Mutating a nanobody against a bacterial ACT domain-containing protein

The target is a bacterial ACT domain-containing protein: MGGETDLSILLKTLKPILNDGIYSFHSVGSLNSIKVPLGEIEMFFREREAITLIVSQQTATKYNLSCENSFSWITLSVHSSLSAVGLTAAFSTALAKVNISCNVVSGYYHDHIFVVYSDTEGAMSELNRFNV

The starting nanobody, numbered sequentially along its chain, is: QVQLQESGGGLVQPGGSLRLSCAASGLTSSLYVMSWYRQAPGKERELVATTYKKPGRAQYADSVKGRFTISRDNAKNTVSLQMNSLKPEDTAVYYCNLLAFGYDYNEQYWGQGTQVTVSS

Every structure and effect described here is predicted, and none is measured.

The first variant makes the mutation Gln108→Thr in the nanobody's CDR3, where the glutamine hydrogen-bonds to the backbone of target Asn128. Predicted binding stays about where it was. Threonine also hydrogen-bonds to Asn128, so a shorter polar side chain seems able to do a similar job. The parent sequence, meaning the best design so far, remains the starting one.

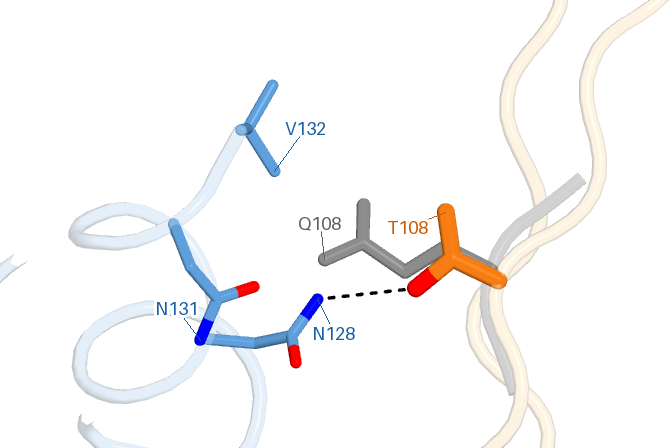
Gln108→Thr beside target Asn128, Asn131 and Val132, with the old side chain gray, the new one orange and target residues blue. The close-ups each come from a single predicted structure, whose polar contacts are dashed; the text follows the consensus of the predictions, so the two can differ.

Next, Leu99→Ile and Gly102→Ala are made together in CDR3. Leu99 rests against target Met124 and Asn128, while Gly102 only grazes target Leu18. One would expect this variant to bind much more weakly than the parent sequence. No reliable bound arrangement emerges, and both mutations are dropped. Isoleucine branches closer to the backbone than leucine, and alanine restricts backbone angles that glycine allows, so either could distort the loop.

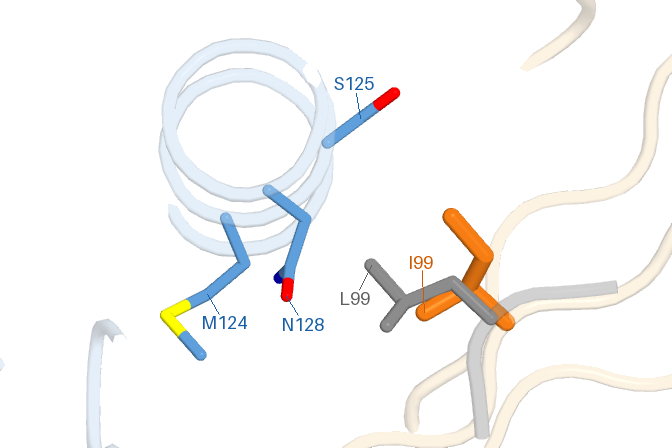
Leu99→Ile with target Met124, Ser125 and Asn128.

Ser35→Ala in CDR1 is paired with Lys53→Asp in CDR2. Ser35 lightly brushes target Arg129, and Lys53 makes a backbone hydrogen bond to target Glu121. The prediction is a loss in affinity. The complex cannot be modelled with confidence, and the pair is set aside. Aspartate may be repelled by Glu121, though losing the serine hydroxyl could also matter.

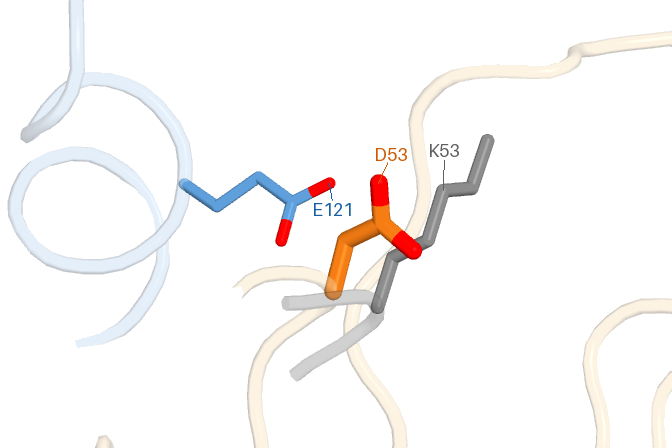
Lys53→Asp with target Glu121.

Another variant combines Thr50→Glu in CDR2 with Tyr103→Asn in CDR3. Thr50 hydrogen-bonds to target Arg129, and Tyr103 lies against target Asn19 and Asp20. Here, predicted binding gets better, and both mutations enter the parent sequence. Glu50 forms a salt bridge with Arg129 and a hydrogen bond to target Ser125, although it sits near the like charge of target Glu126. Asn103 only skims target Leu18, Asn19 and Asp20, and the nanobody's Asn106 loses its backbone hydrogen bond to target Lys15. The salt bridge is a tempting explanation, but a smaller polar residue at 103 could equally be responsible.

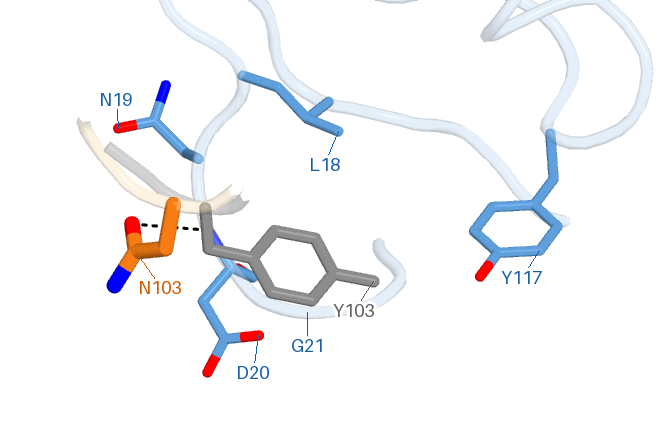
Tyr103→Asn with target Leu18, Asn19, Asp20, Gly21 and Tyr117.

Phe101→Arg replaces a CDR3 ring that nestles against target Leu18, Glu121 and Met124. The variant is expected to bind far more weakly than the parent sequence. It finds no dependable placement on the target, and phenylalanine stays. Although arginine could in principle pair with Glu121, its charged tip probably suits the nonpolar side chains of Leu18 and Met124 poorly.

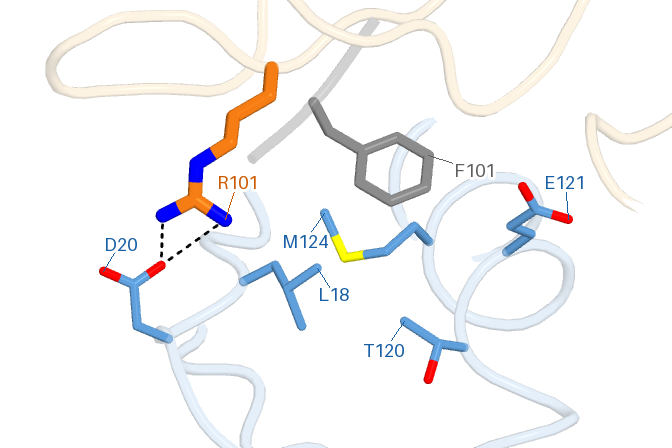
Phe101→Arg with target Leu18, Asp20, Thr120, Glu121 and Met124.

Gly102→Met and Gln108→Leu both alter CDR3. In the current parent sequence, Gly102 has only slight contact with target Leu18, as does Gln108 with target Asn128 and Val132. The computed result is a large loss in affinity, and neither is kept. Neither new side chain holds a lasting contact, while the nanobody's Phe101 parts from Leu18 and its Tyr37 from Val132. Both variants that replace Gly102 fare badly, suggesting that the loop needs glycine there, but each has a second mutation that could be to blame.

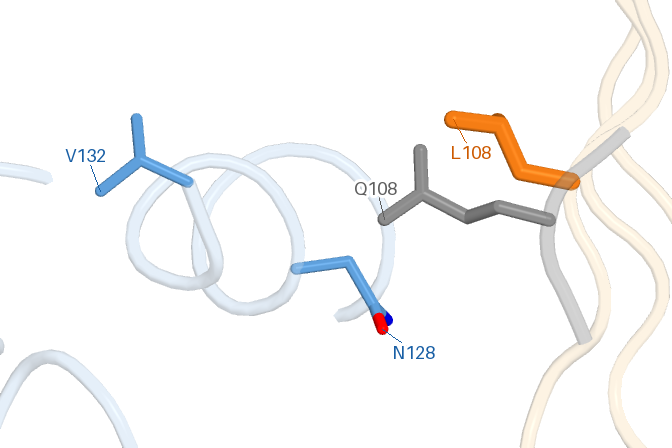
Gln108→Leu with target Asn128 and Val132.

Arg57→Ser changes a CDR2 residue that forms a salt bridge with target Asp119. Modelled binding is essentially unchanged, and the parent sequence keeps arginine. Serine makes no persistent contact, so the bridge appears dispensable. Charged groups give up favorable interactions with water when they pair, which can leave little net benefit.

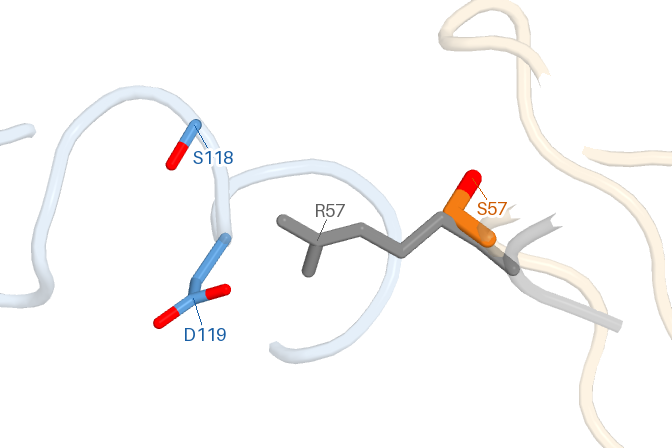
Arg57→Ser with target Ser118 and Asp119.

Tyr52→Asp in CDR2 comes with Asn103→Asp in CDR3. Tyr52 lies over target Glu121 and Gly122, while Asn103 just reaches target Leu18, Asn19 and Asp20. One would expect much weaker binding than with the parent sequence. The bound position is left uncertain, and both mutations are discarded. Each puts a negative charge near an acidic target residue, and the first also removes a broad aromatic surface, so either could account for the drop.

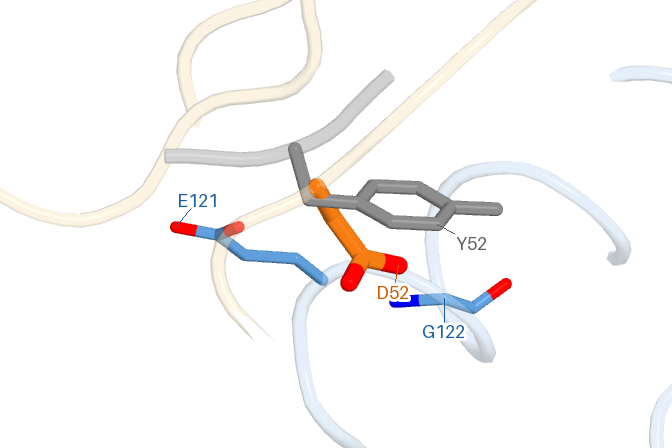
Tyr52→Asp with target Glu121 and Gly122.

The next variant carries Tyr32→Asn in CDR1 and Phe101→Ile in CDR3. Tyr32 grazes target Glu121, and Phe101 sits against target Leu18, Glu121 and Met124. Predicted affinity shows no real change, so the parent sequence stands. Asn32 grazes Glu121 too, and Ile101 retains the packing with Leu18 and Met124. Elsewhere, the nanobody's Leu31 settles against Glu121 and its Asn106 shifts its packing from target Lys15 to Asn128, while its Tyr37 and Trp110 leave target Val132. Position 101 apparently can manage without a ring if a nonpolar side chain still covers Leu18 and Met124.

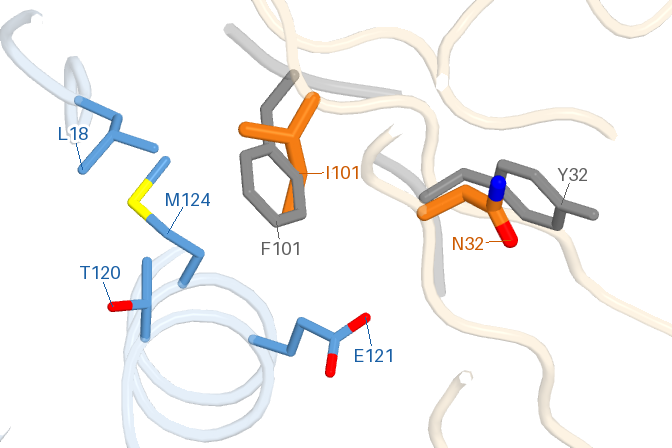
Phe101→Ile and Tyr32→Asn with target Leu18, Thr120, Glu121 and Met124.

Glu50→Thr and Lys53→Tyr both fall in CDR2. Glu50 has its salt bridge to target Arg129 and hydrogen bond to Ser125, close to Glu126, and Lys53 bonds through its backbone to target Glu121. Predicted binding gets much worse, and the pair is not retained. Thr50 still hydrogen-bonds to Arg129, and Tyr53 preserves the backbone bond. The lost interactions at 50 might matter, or the lost positive charge near Glu121, and this variant cannot separate them.

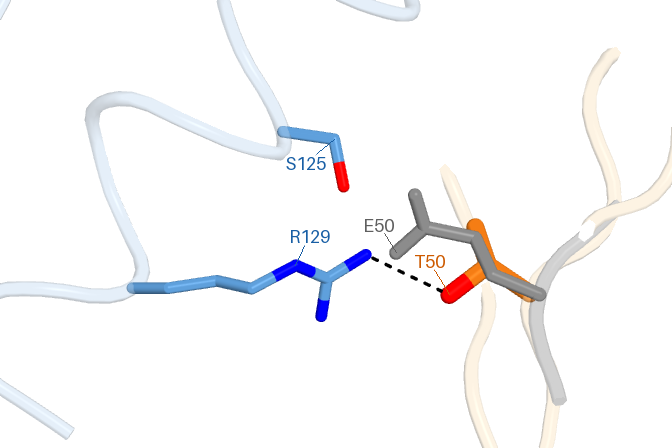
Glu50→Thr with target Ser125 and Arg129.

Asp104→Gly alters a CDR3 residue that, in the parent sequence, only brushes target Ile17 and Leu18. This variant is expected to bind more tightly, and Gly104 is carried forward. Glycine makes the same faint contacts, so these do not explain the gain. It may let the loop relax, or it may help by removing a negative charge from beside an acidic target surface.

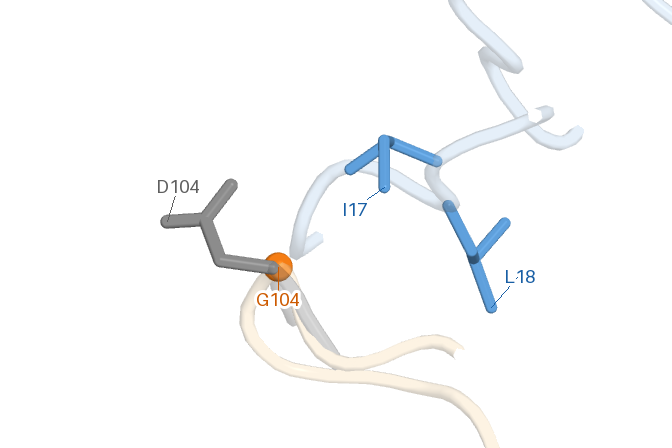
Asp104→Gly with target Ile17 and Leu18.

Val33→Tyr in CDR1 is combined with Asn103→Asp in CDR3. Val33 presses against target Glu121, and Asn103 skims target Leu18 and Asp20. The prediction is a steep loss in affinity. No trustworthy complex results, and the parent sequence is unchanged. Tyrosine may be too bulky for the space valine fills. Aspartate at 103 has also now appeared in two poor variants, consistent with repulsion from Asp20, though never on its own.

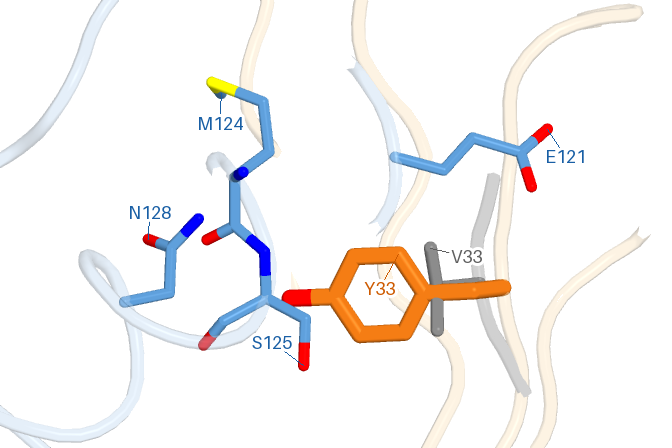
Val33→Tyr with target Glu121, Met124, Ser125 and Asn128.

Tyr32→Asn is now made alone, at the CDR1 position that grazes target Glu121. Computed binding holds roughly level, and tyrosine stays. Asparagine makes the same marginal contact, so the ring seems to contribute little. This also suggests that Phe101→Ile was close to neutral in the earlier pairing.

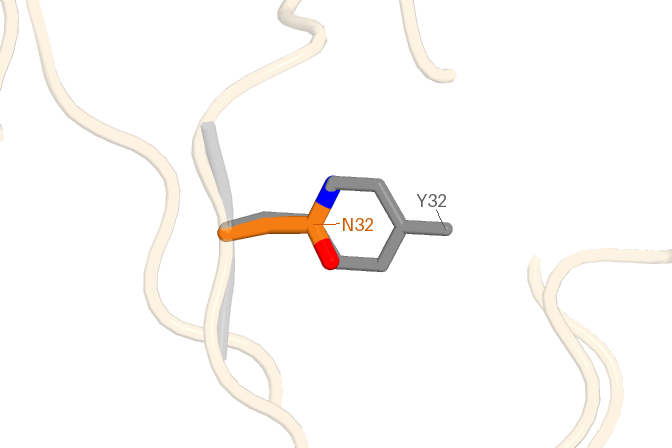
Tyr32→Asn, with no target residue near enough to be drawn.

Glu50→Thr is next paired with Gly56→Pro, also in CDR2. Glu50 still engages target Ser125 and Arg129 near Glu126, whereas Gly56 has no regular contact with the target. One would expect tighter binding than with the parent sequence, which takes on both mutations. Thr50 hydrogen-bonds to Arg129, and Pro56 stays clear of the target, but its neighbors shift. Tyr52 now meets target Ser125, Lys54 gains a backbone hydrogen bond to target Glu121, and Pro55 rests on target Ser118, while Arg57 loses its bridge to Asp119. Proline may hold the loop in a favorable shape, and threonine avoids the like charge near Glu126; their shares are unknown. Evidently Glu50 is not essential, which points to Lys53→Tyr as the likelier cause of the earlier drop.

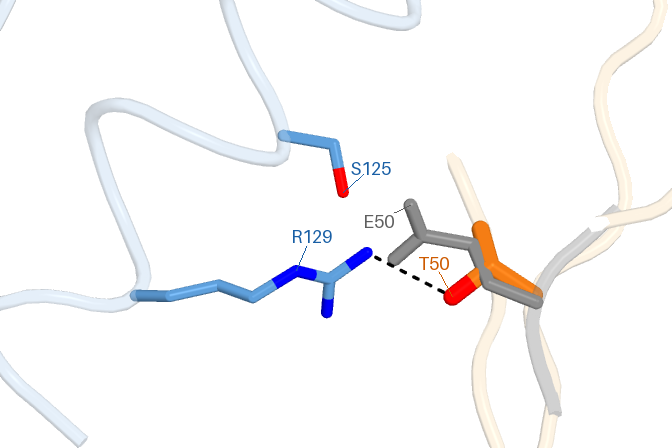
Glu50→Thr with target Ser125 and Arg129.

Tyr32→Met in CDR1 is made with Phe101→Met in CDR3. Tyr32 lightly contacts target Glu121, and Phe101 fits against target Leu18, Glu121 and Met124. The modelled result is a large loss in affinity, and neither mutation is adopted. Met32 remains marginal, while Met101 keeps only the packing with Met124. The nanobody's Leu31 gains contact with Glu121, but its Gln59 and Asn106 lose hydrogen bonds to target Glu126 and Lys15, respectively. Since position 32 tolerates asparagine, suspicion falls on Met101, which, unlike isoleucine, fails to cover Leu18.

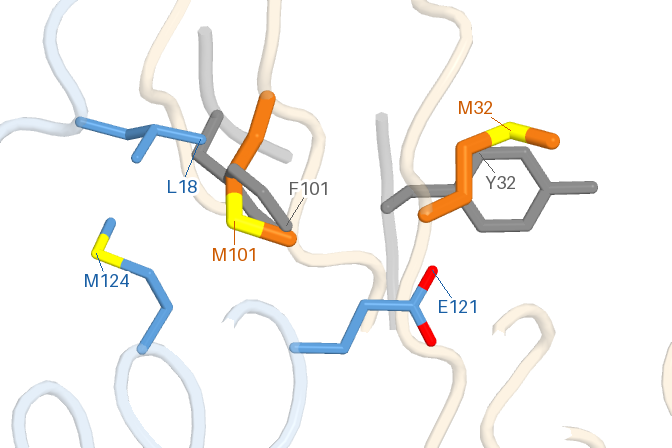
Phe101→Met and Tyr32→Met with target Leu18, Glu121 and Met124.

The best design overall carries Gly56→Pro, Tyr103→Asn and Asp104→Gly, with position 50 back at threonine. It has a confidently modelled interface and is predicted to bind far better than the start.

Its sequence is: QVQLQESGGGLVQPGGSLRLSCAASGLTSSLYVMSWYRQAPGKERELVATTYKKPPRAQYADSVKGRFTISRDNAKNTVSLQMNSLKPEDTAVYYCNLLAFGNGYNEQYWGQGTQVTVSS

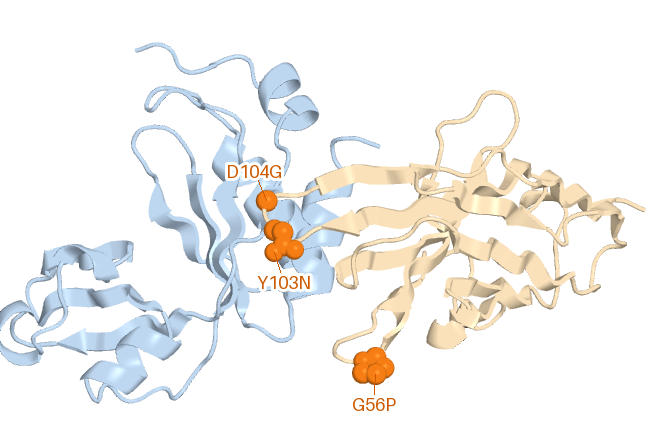
The whole final complex, with the target pale blue, the nanobody pale orange and side chains that differ from the start as orange spheres.

The predictions favor a nanobody that covers the target helix from Glu121 to Arg129 and the neighboring stretch from Lys15 to Leu18. On the nanobody, position 101 needs a nonpolar side chain that reaches both Leu18 and Met124, such as phenylalanine or isoleucine. Compact Val33, aromatic Tyr52 and nonpolar Leu99 pack along the helix and appear worth keeping, though they are only ever changed in pairs. Thr50 and Tyr37 supply hydroxyl groups to target Arg129, Leu47 lies against it, and Tyr37 and Trp110 cover target Val132. Polar Asn106 and Gln108 bond to target Asn128, Gln59 bonds to target Glu126, and Glu107 pairs with target Lys15.

Loop shape seems to matter too, since none of the retained mutations makes a firm contact itself. The predictions favor proline at 56, asparagine at 103 and glycine at 104, and suggest leaving Gly102 and Lys53 alone, while Tyr32 and Arg57 allow some freedom. They argue against arginine at 101 and, less certainly, against methionine there, bulk at 33, and aspartate at 52, 53 or 103, near the target's acidic Glu121 and Asp20.